The binder covers a patch on a bacterial CMP/dCMP-type deaminase domain-containing protein made up of the start of the chain, the helix that follows, a nearby strand and part of a second helix. The binder, a 77-residue miniprotein, meets this surface with its fourth and fifth helices and its tail.

Target sequence: MISFDEMEQVAHQLISPTQLNKYIKYGHVGAVIQSKSGHIYTGINIDTACSMGFCAEHGAIAEMIKQGETRIIRMIAVNRHGNILPPCGRCREFISQIHPENIHAEVKVTQEKVLLLSELLPFDWKKQY

Starting binder sequence: DIEALLRSGFSVSAAIRIIEESPDPEKVARKALRILRRRRRPSRRDRVLATILRIALRRAKGSDRRLRRVLRQYRQN

The two are predicted to dock like this:
């Protein structure tokens, strides 16, 4: 298993802030996801005019799903300032829908704290319906 | 082979595949690191590949079997 420290090292190297044109910026956040099989997937954010952008986690997850995997065991994201970023609410919900066991995924949320995805989605609407 | 790939527009996954499939993956990995370390303005791909190779070599502890196992974790099919 790749450690959170090693995943963080990879995530930092994904950062390469780029203004592509007047509509598109990317590379301010890097995300690394480790699947149940131990494979590592990476992603970067894409920010757009008109709010059509993608979080760094989405790119990593898209590649994971393309490779036929749906189970996440660890994830981390970092910004250009060196800070660990918890996933946004949209990413939390997205990951929870991919597989019910993903509520057990370990998410690094600060330099000092790792939480389960279930702790980041208290009162999950899917469980109560 | 690895040197030629790194001079062109390489993908990280393709570089990892070449190294993993080599008869002597440690030698090829260390050669790749030497090439990448000398780059004056390394790209995102350069930095990511170098980081993966350093992690994999550290975890392998001189074992080609372990090196290939760790590299496979980063390889896309």
């Amino acid at each position: 298993m790749i450690s959170f420290d090693e995943m963080e090292q990879v995530a930092h190297q994904l950062i390469s802030p780029t203004q592509l044109n007047k509509y598109i910026k990317y590379g301010h956040v890097g995300a690394v996801i480790q699947s149940k099989s131990g494979h590592i997937y990476t992603g970067i954010n894409i920010d757009t005019a008109c709010s059509m952008g993608f979080c760094a986690e989405h790119g990593a997850i898209a590649e994971m799903i393309k490779q036929g995997e749906t189970r996440i065991i660890r994830m981390i994201a970092v910004n250009r300032h060196g800070n660990i970023l918890p996933p946004c609410g949209r990413c939390r919900e997205f990951i929870s829908q991919i597989h019910p066991e993903n509520i057990h995924a370990e998410v690094k949320v600060t330099q000092e704290k790792v939480l389960l995805l279930s702790e980041l989605l208290p009162f999950d609407w899917k469980k109560q319906y | 082979d690895i040197e030629a790939l790194l001079r062109s527009g390489f993908s990280v996954s393709a570089a990892i595949r070449i190294i993993e499939e080599s008869p002597d993956p440690e030698k090829v990995a260390r050669k790749a690191l030497r090439i990448l370390r000398r780059r004056r303005r390394p790209s995102r791909r350069d930095r990511v590949l170098a980081t993966i190779l350093r992690i994999a070599l550290r975890r392998a502890k001189g074992s080609d079997r372990r090196l290939r196992r760790v590299l496979r974790q980063y390889r896309q099919n």

All structures here are computed, and every outcome reflects how a prediction model rates the interface, with nothing measured. Each step makes one or more substitutions in the working design, the best binder so far.

What does Arg47→Ser do in the binder's fourth helix?

Result: Predicted binding is far weaker. Arginine hydrogen-bonds to the backbone of target Gln13 and Ile15 and to the Gln13 side chain. Serine still touches Gln13 but makes none of these bonds, probably because it is too short. Arg47 stays.

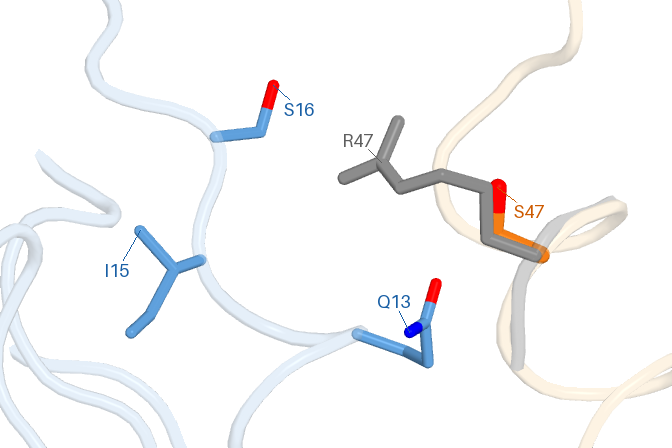
Arg47→Ser beside target Gln13, Ile15 and Ser16, with the old side chain gray, the new one orange and target residues blue. Only one of the repeated predictions is pictured each time, with dashes for its possible hydrogen bonds; the description keeps to bonds found in a majority of the models.

What happens with Ile55→Ser/Val70→Tyr/Arg72→Leu, spread over the fourth and fifth helices?

Result: Predicted binding drops sharply, and the set is discarded. Ile55 had rested against target Glu6, while Val70 and Arg72 only grazed target Ile2 and His39. The model cannot place the variant with confidence, so there are no new contacts to interpret.

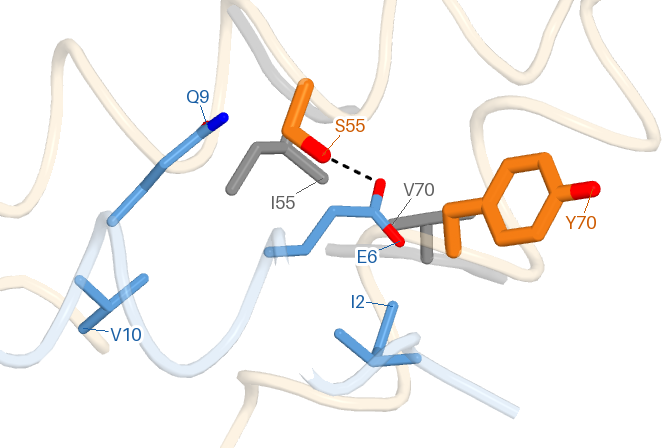
Ile55→Ser and Val70→Tyr near target Ile2, Glu6, Gln9 and Val10.

How does the binder fare with Arg45→Asn/Arg59→Lys/Gln73→Leu?

Result: Predicted binding is stronger, and this becomes the working design. Position 45 has no stable target contact either way. Lys59 does what arginine did, forming a salt bridge with target Glu6 and a hydrogen bond to the Met1 backbone. Leu73 gives up a hydrogen bond to target Gly38 and adds packing against His39, keeping the backbone pairing with Ile40. No single substitution can be given the credit.

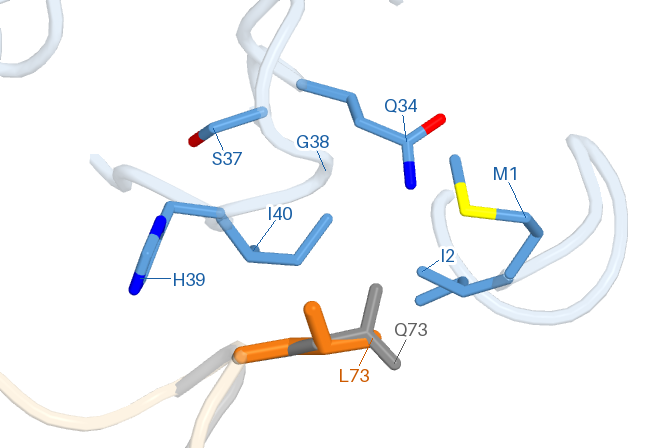
Gln73→Leu among target Ile2, Gly38, His39 and Ile40.

What about Thr51→Ser/Ile55→Tyr in the fourth helix, with Arg75→His in the tail?

Result: The variant is predicted to bind much more weakly and is dropped. Thr51 had nestled among target Gln9, Val10 and Gln13, Ile55 lay against Glu6, and Arg75 brushed His39. Again no reliable binding position emerges. Both steps that replace Ile55 end this way, which hints that it matters, though neither changes it alone.

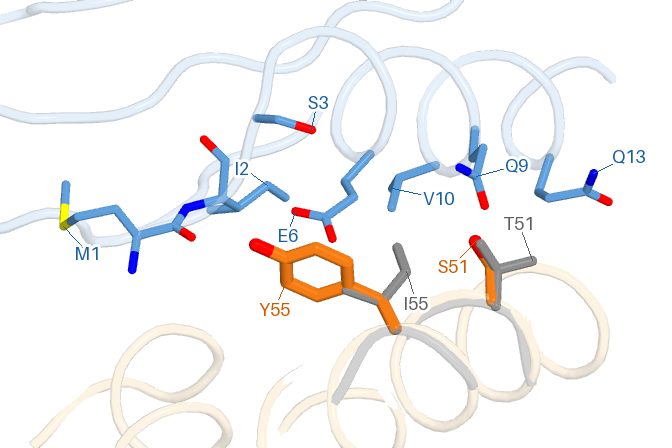
Thr51→Ser and Ile55→Tyr, laid onto the earlier design's pose, near target Glu6, Gln9, Val10 and Gln13.

Does Gln76→Pro in the tail make a difference?

Result: Predicted binding is about the same. Glutamine hydrogen-bonds to the target's Ile40 backbone and lies against Tyr41 and Glu63. Proline, which cannot donate a hydrogen bond, touches Tyr41 and Gln67 instead. The bond seems dispensable, but with no gain, Gln76 remains.

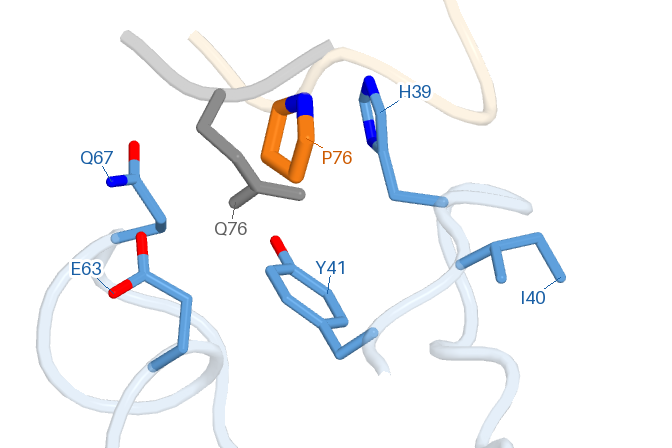
Gln76→Pro near target Ile40, Tyr41, Glu63 and Gln67.

What comes of Tyr74→Leu in the fifth helix?

Result: There is little change in predicted binding, so tyrosine stays. Leucine sits against the same two hydrophobic target residues, Ile2 and Ile40. Elsewhere the binder gains contacts with target Met1 and loses some with Leu14, Glu63 and Gln67, shifts that may cancel out.

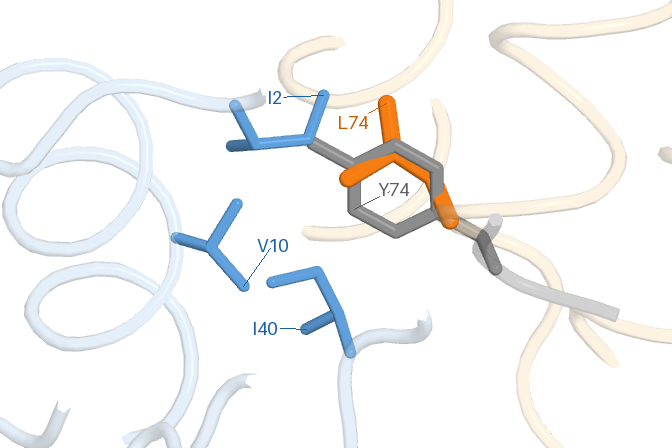
Tyr74→Leu beside target Ile2, Val10 and Ile40.

And Tyr74→Phe, at the same position?

Result: Predicted binding strengthens, and Phe74 joins the working design. The ring still lies against target Ile2 and Ile40, and binder Asn77 picks up a hydrogen bond to target Gln67. Phenylalanine is tyrosine without the hydroxyl, so this greasy spot plausibly suits a wholly nonpolar ring, which may also fill it better than leucine does.

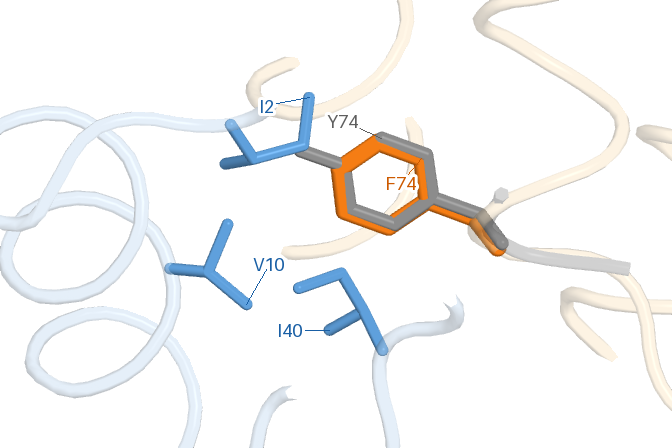
Tyr74→Phe beside target Ile2, Val10 and Ile40.

Where does Leu73→Tyr/Phe74→Ala/Gln76→Arg lead?

Result: It gives weaker predicted binding and is set aside. Tyr73 adds contact with target Met1, and Arg76 forms a salt bridge with Glu63. However, Ala74 reaches only Ile40, both it and binder Lys59 lose target Ile2, and the Asn77 bond to target Gln67 disappears. Reduced cover of Ile2 is a plausible cause, though it is not isolated.

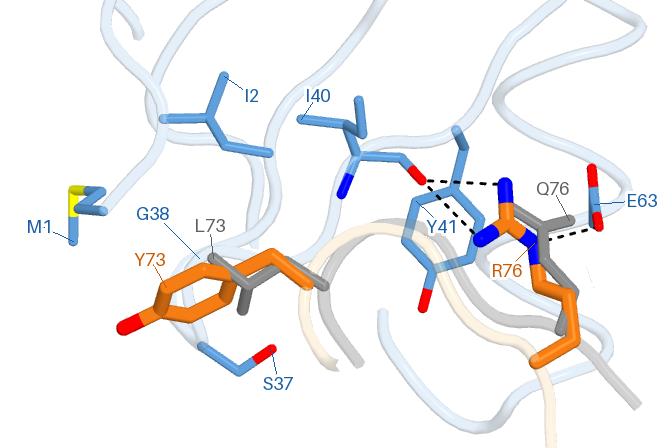
Leu73→Tyr and Gln76→Arg near target Met1, Ile2, Tyr41 and Glu63.

What is the effect of Arg58→Tyr in the fourth helix?

Result: Predicted binding weakens, so Arg58 is kept. Arginine forms a salt bridge with target Glu6, whereas tyrosine finds no lasting partner, although binder Arg54 gains a hydrogen bond to target Gln9. This step alone cannot separate the cost of losing the charge from that of adding a bulky ring.

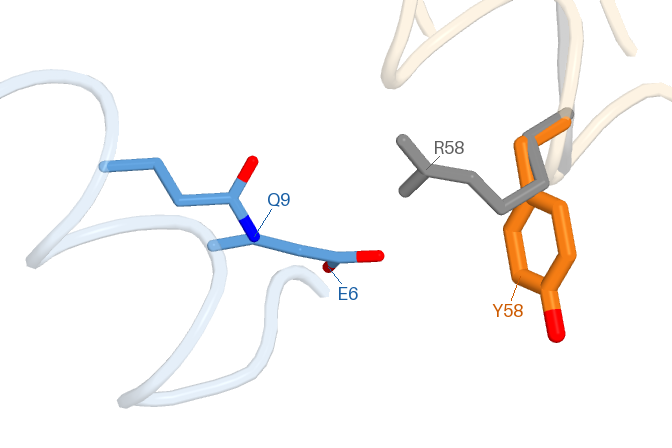
Arg58→Tyr near target Glu6 and Gln9.

How does Arg47→Gln compare with the working design?

Result: It is predicted to bind more weakly, and arginine remains. Glutamine is fairly long and can donate hydrogen bonds, yet it only leans on target Gln13 and loses the backbone bonds to Gln13 and Ile15. Those seem to need arginine's reach and its several donors.

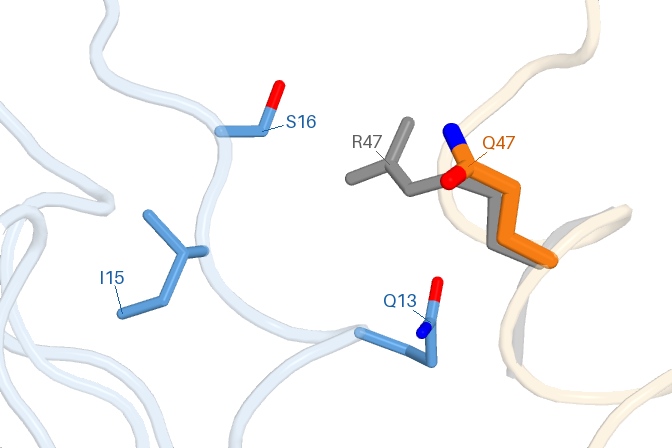
Arg47→Gln beside target Gln13, Ile15 and Ser16.

What follows from Arg47→Asn/Ile52→Tyr/Gln76→Met?

Result: Predicted binding is weaker, and none of the three is kept. Asn47 loses the same two backbone bonds. Tyr52 packs against target Val10, which isoleucine hardly reached. Met76 trades the Ile40 bond and Glu63 contact for target His39 and Gln67, while binder Asn77 moves onto the target strand. The outcome fits the other substitutions at 47, though all three changes could contribute.

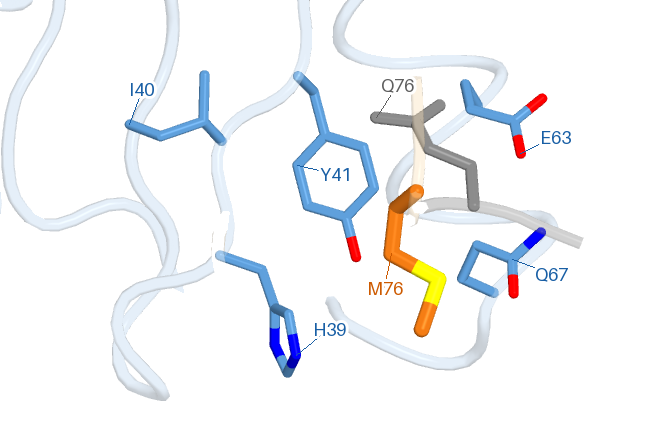
Gln76→Met near target His39, Ile40, Tyr41 and Gln67.

What does Arg66→Lys/Leu73→Tyr/Gln76→Pro do to the fifth helix and tail?

Result: Predicted binding holds roughly level, and the working design stands. Position 66 has no regular target partner. Tyr73 exchanges target His39 for Met1 while keeping the Ile40 backbone pairing, and Pro76 touches only Gln67. Tyrosine appears tolerable here, pointing to Ala74 or Arg76 as the likelier trouble in the earlier Tyr73 variant.

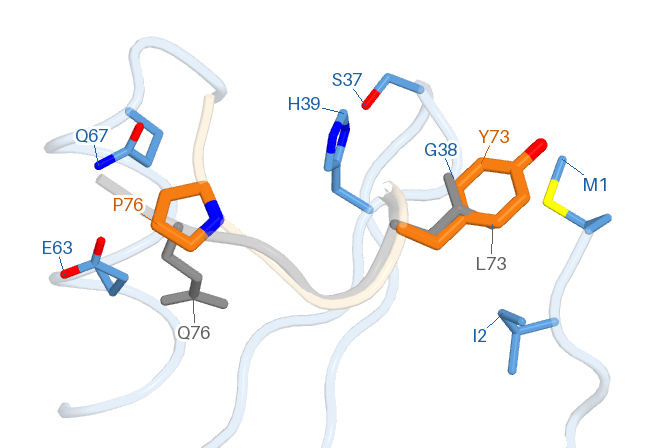
Leu73→Tyr and Gln76→Pro near target Met1, Ile2, Gly38 and Gln67.

How does Lys59→His/Arg72→Leu/Phe74→Ile turn out?

Result: Predicted binding falls steeply, and the variant is dropped. His59 hydrogen-bonds to target Glu6 but lacks the salt bridge and the bond to Met1. Leu72 loses a backbone hydrogen bond to target His39, and Ile74 keeps Ile2 but loses Ile40. With several anchors disturbed together, the blame cannot be divided.

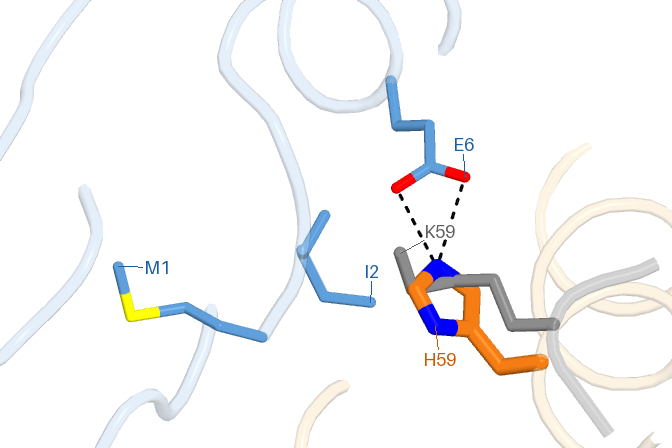
Lys59→His beside target Met1, Ile2 and Glu6.

What about Lys31→Arg/Lys59→Arg/Leu73→Gln, which restores two starting residues?

Result: Predicted binding barely moves, and nothing is adopted. Position 31, in the third helix, has no consistent target contact. Arg59 matches lysine's interactions, and Gln73 regains its bond to target Gly38 while losing His39. Since reversing these two costs little here, the earlier gain from Arg45→Asn/Arg59→Lys/Gln73→Leu remains unexplained by the contacts.

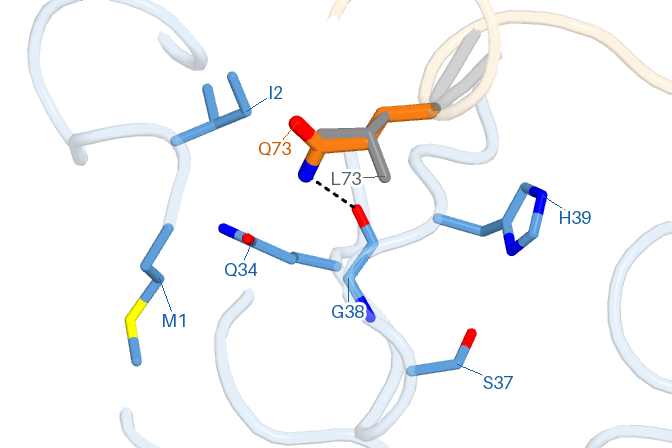
Leu73→Gln near target Ile2, Gly38 and His39.

What happens when Arg58→Gly removes that side chain altogether?

Result: Predicted binding is essentially unchanged, and Arg58 stays. Glycine loses the salt bridge to target Glu6 just as tyrosine did, so that loss alone does not explain tyrosine's outcome. The ring itself may have been the problem, though the contacts do not show how.

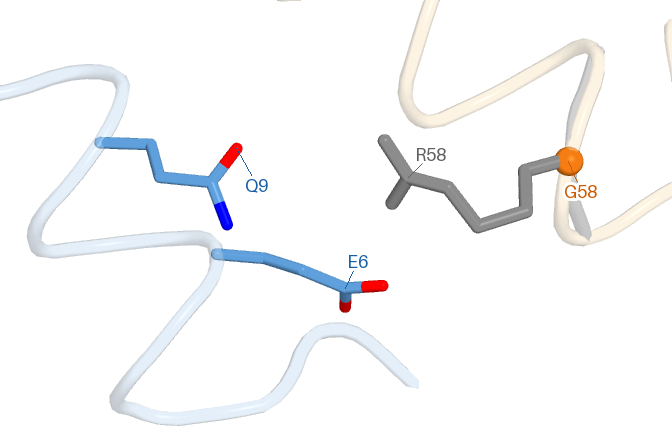
Arg58→Gly near target Glu6 and Gln9.

Does Arg75→Leu in the tail matter?

Result: It makes no clear difference to predicted binding and is not kept. Both side chains only skim target His39, so charge probably counts for little here. Binder Arg47 adds a hydrogen bond to target Gln13, with no evident benefit.

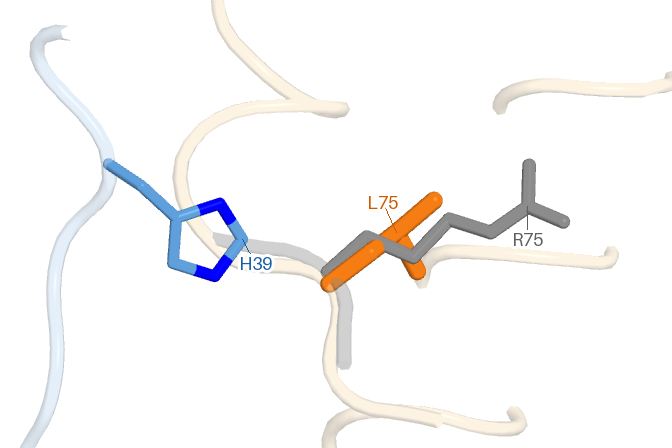
Arg75→Leu beside target His39.

How do three threonines, Arg44→Thr/Val48→Thr/Leu73→Thr, fare?

Result: They weaken predicted binding and are discarded. Thr44 still touches target Leu14 but loses arginine's bond to its backbone and the contact with Ser16. Thr48 only grazes Gln13 and Leu14, where valine sat snugly. Thr73 keeps the Ile40 pairing and adds a backbone bond to His39, but leaves Ile2. Small polar side chains may cover these hydrophobic spots poorly.

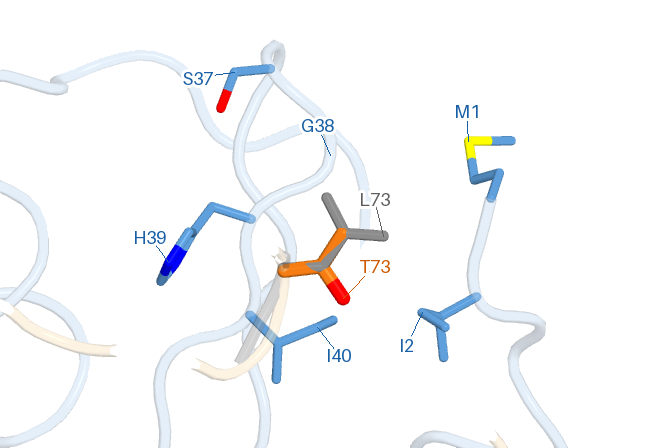
Leu73→Thr near target Ile2, Gly38, His39 and Ile40.

What does reversing a charge with Arg47→Glu do?

Result: Predicted binding is weaker, and Arg47 stays. Glutamate touches target Gln13 but has no side-chain donor for the backbone oxygens there, so the bonds to Gln13 and Ile15 go. Binder Arg44 also loses its bond to target Leu14, and binder Gln76 its contact with target Tyr41.

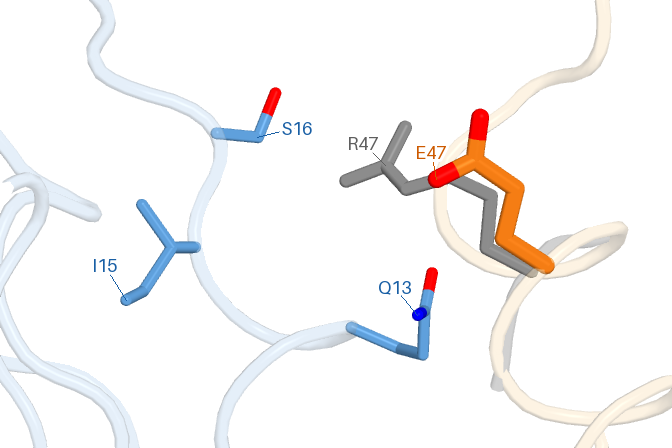
Arg47→Glu beside target Gln13, Ile15 and Ser16.

The best design overall carries Arg45→Asn/Arg59→Lys/Gln73→Leu/Tyr74→Phe. Its predicted binding is far stronger than the starting binder's, and its interface is modelled with confidence.

Final binder sequence: DIEALLRSGFSVSAAIRIIEESPDPEKVARKALRILRRRRRPSRNDRVLATILRIALRKAKGSDRRLRRVLRLFRQN

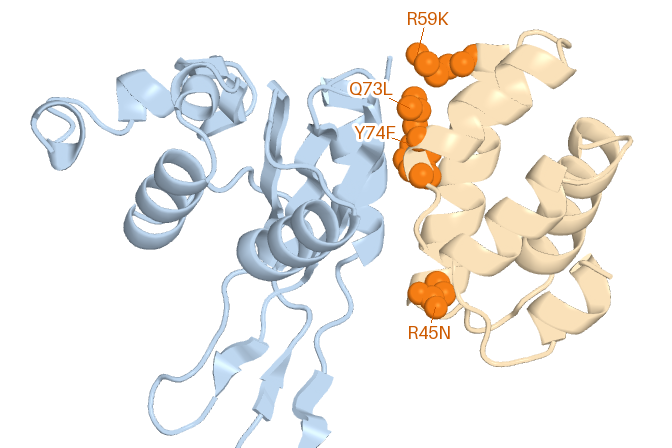
The whole final complex, with the target pale blue, the binder pale orange and side chains that differ from the start as orange spheres.

On this target, the predictions most clearly favor arginine at binder position 47, bonding to the backbone of target Gln13 and Ile15, and phenylalanine at 74, covering target Ile2 and Ile40. At 59, either lysine or arginine serves to link target Glu6 and Met1. Binder Arg44, Val48, Thr51 and Ile55 line the target's first helix and look worth keeping, although they were only changed in combinations.

Position 73 pairs with the target strand through its backbone and appears to accept leucine, glutamine or tyrosine, all of which reach target Ile2. Positions 75 and 76 have some freedom, and the salt bridge from 58 seems optional. The predictions argue against shorter or acidic residues at 47, tyrosine at 58, and combinations that strip hydrophobic cover from target Ile2, Leu14 or Ile40.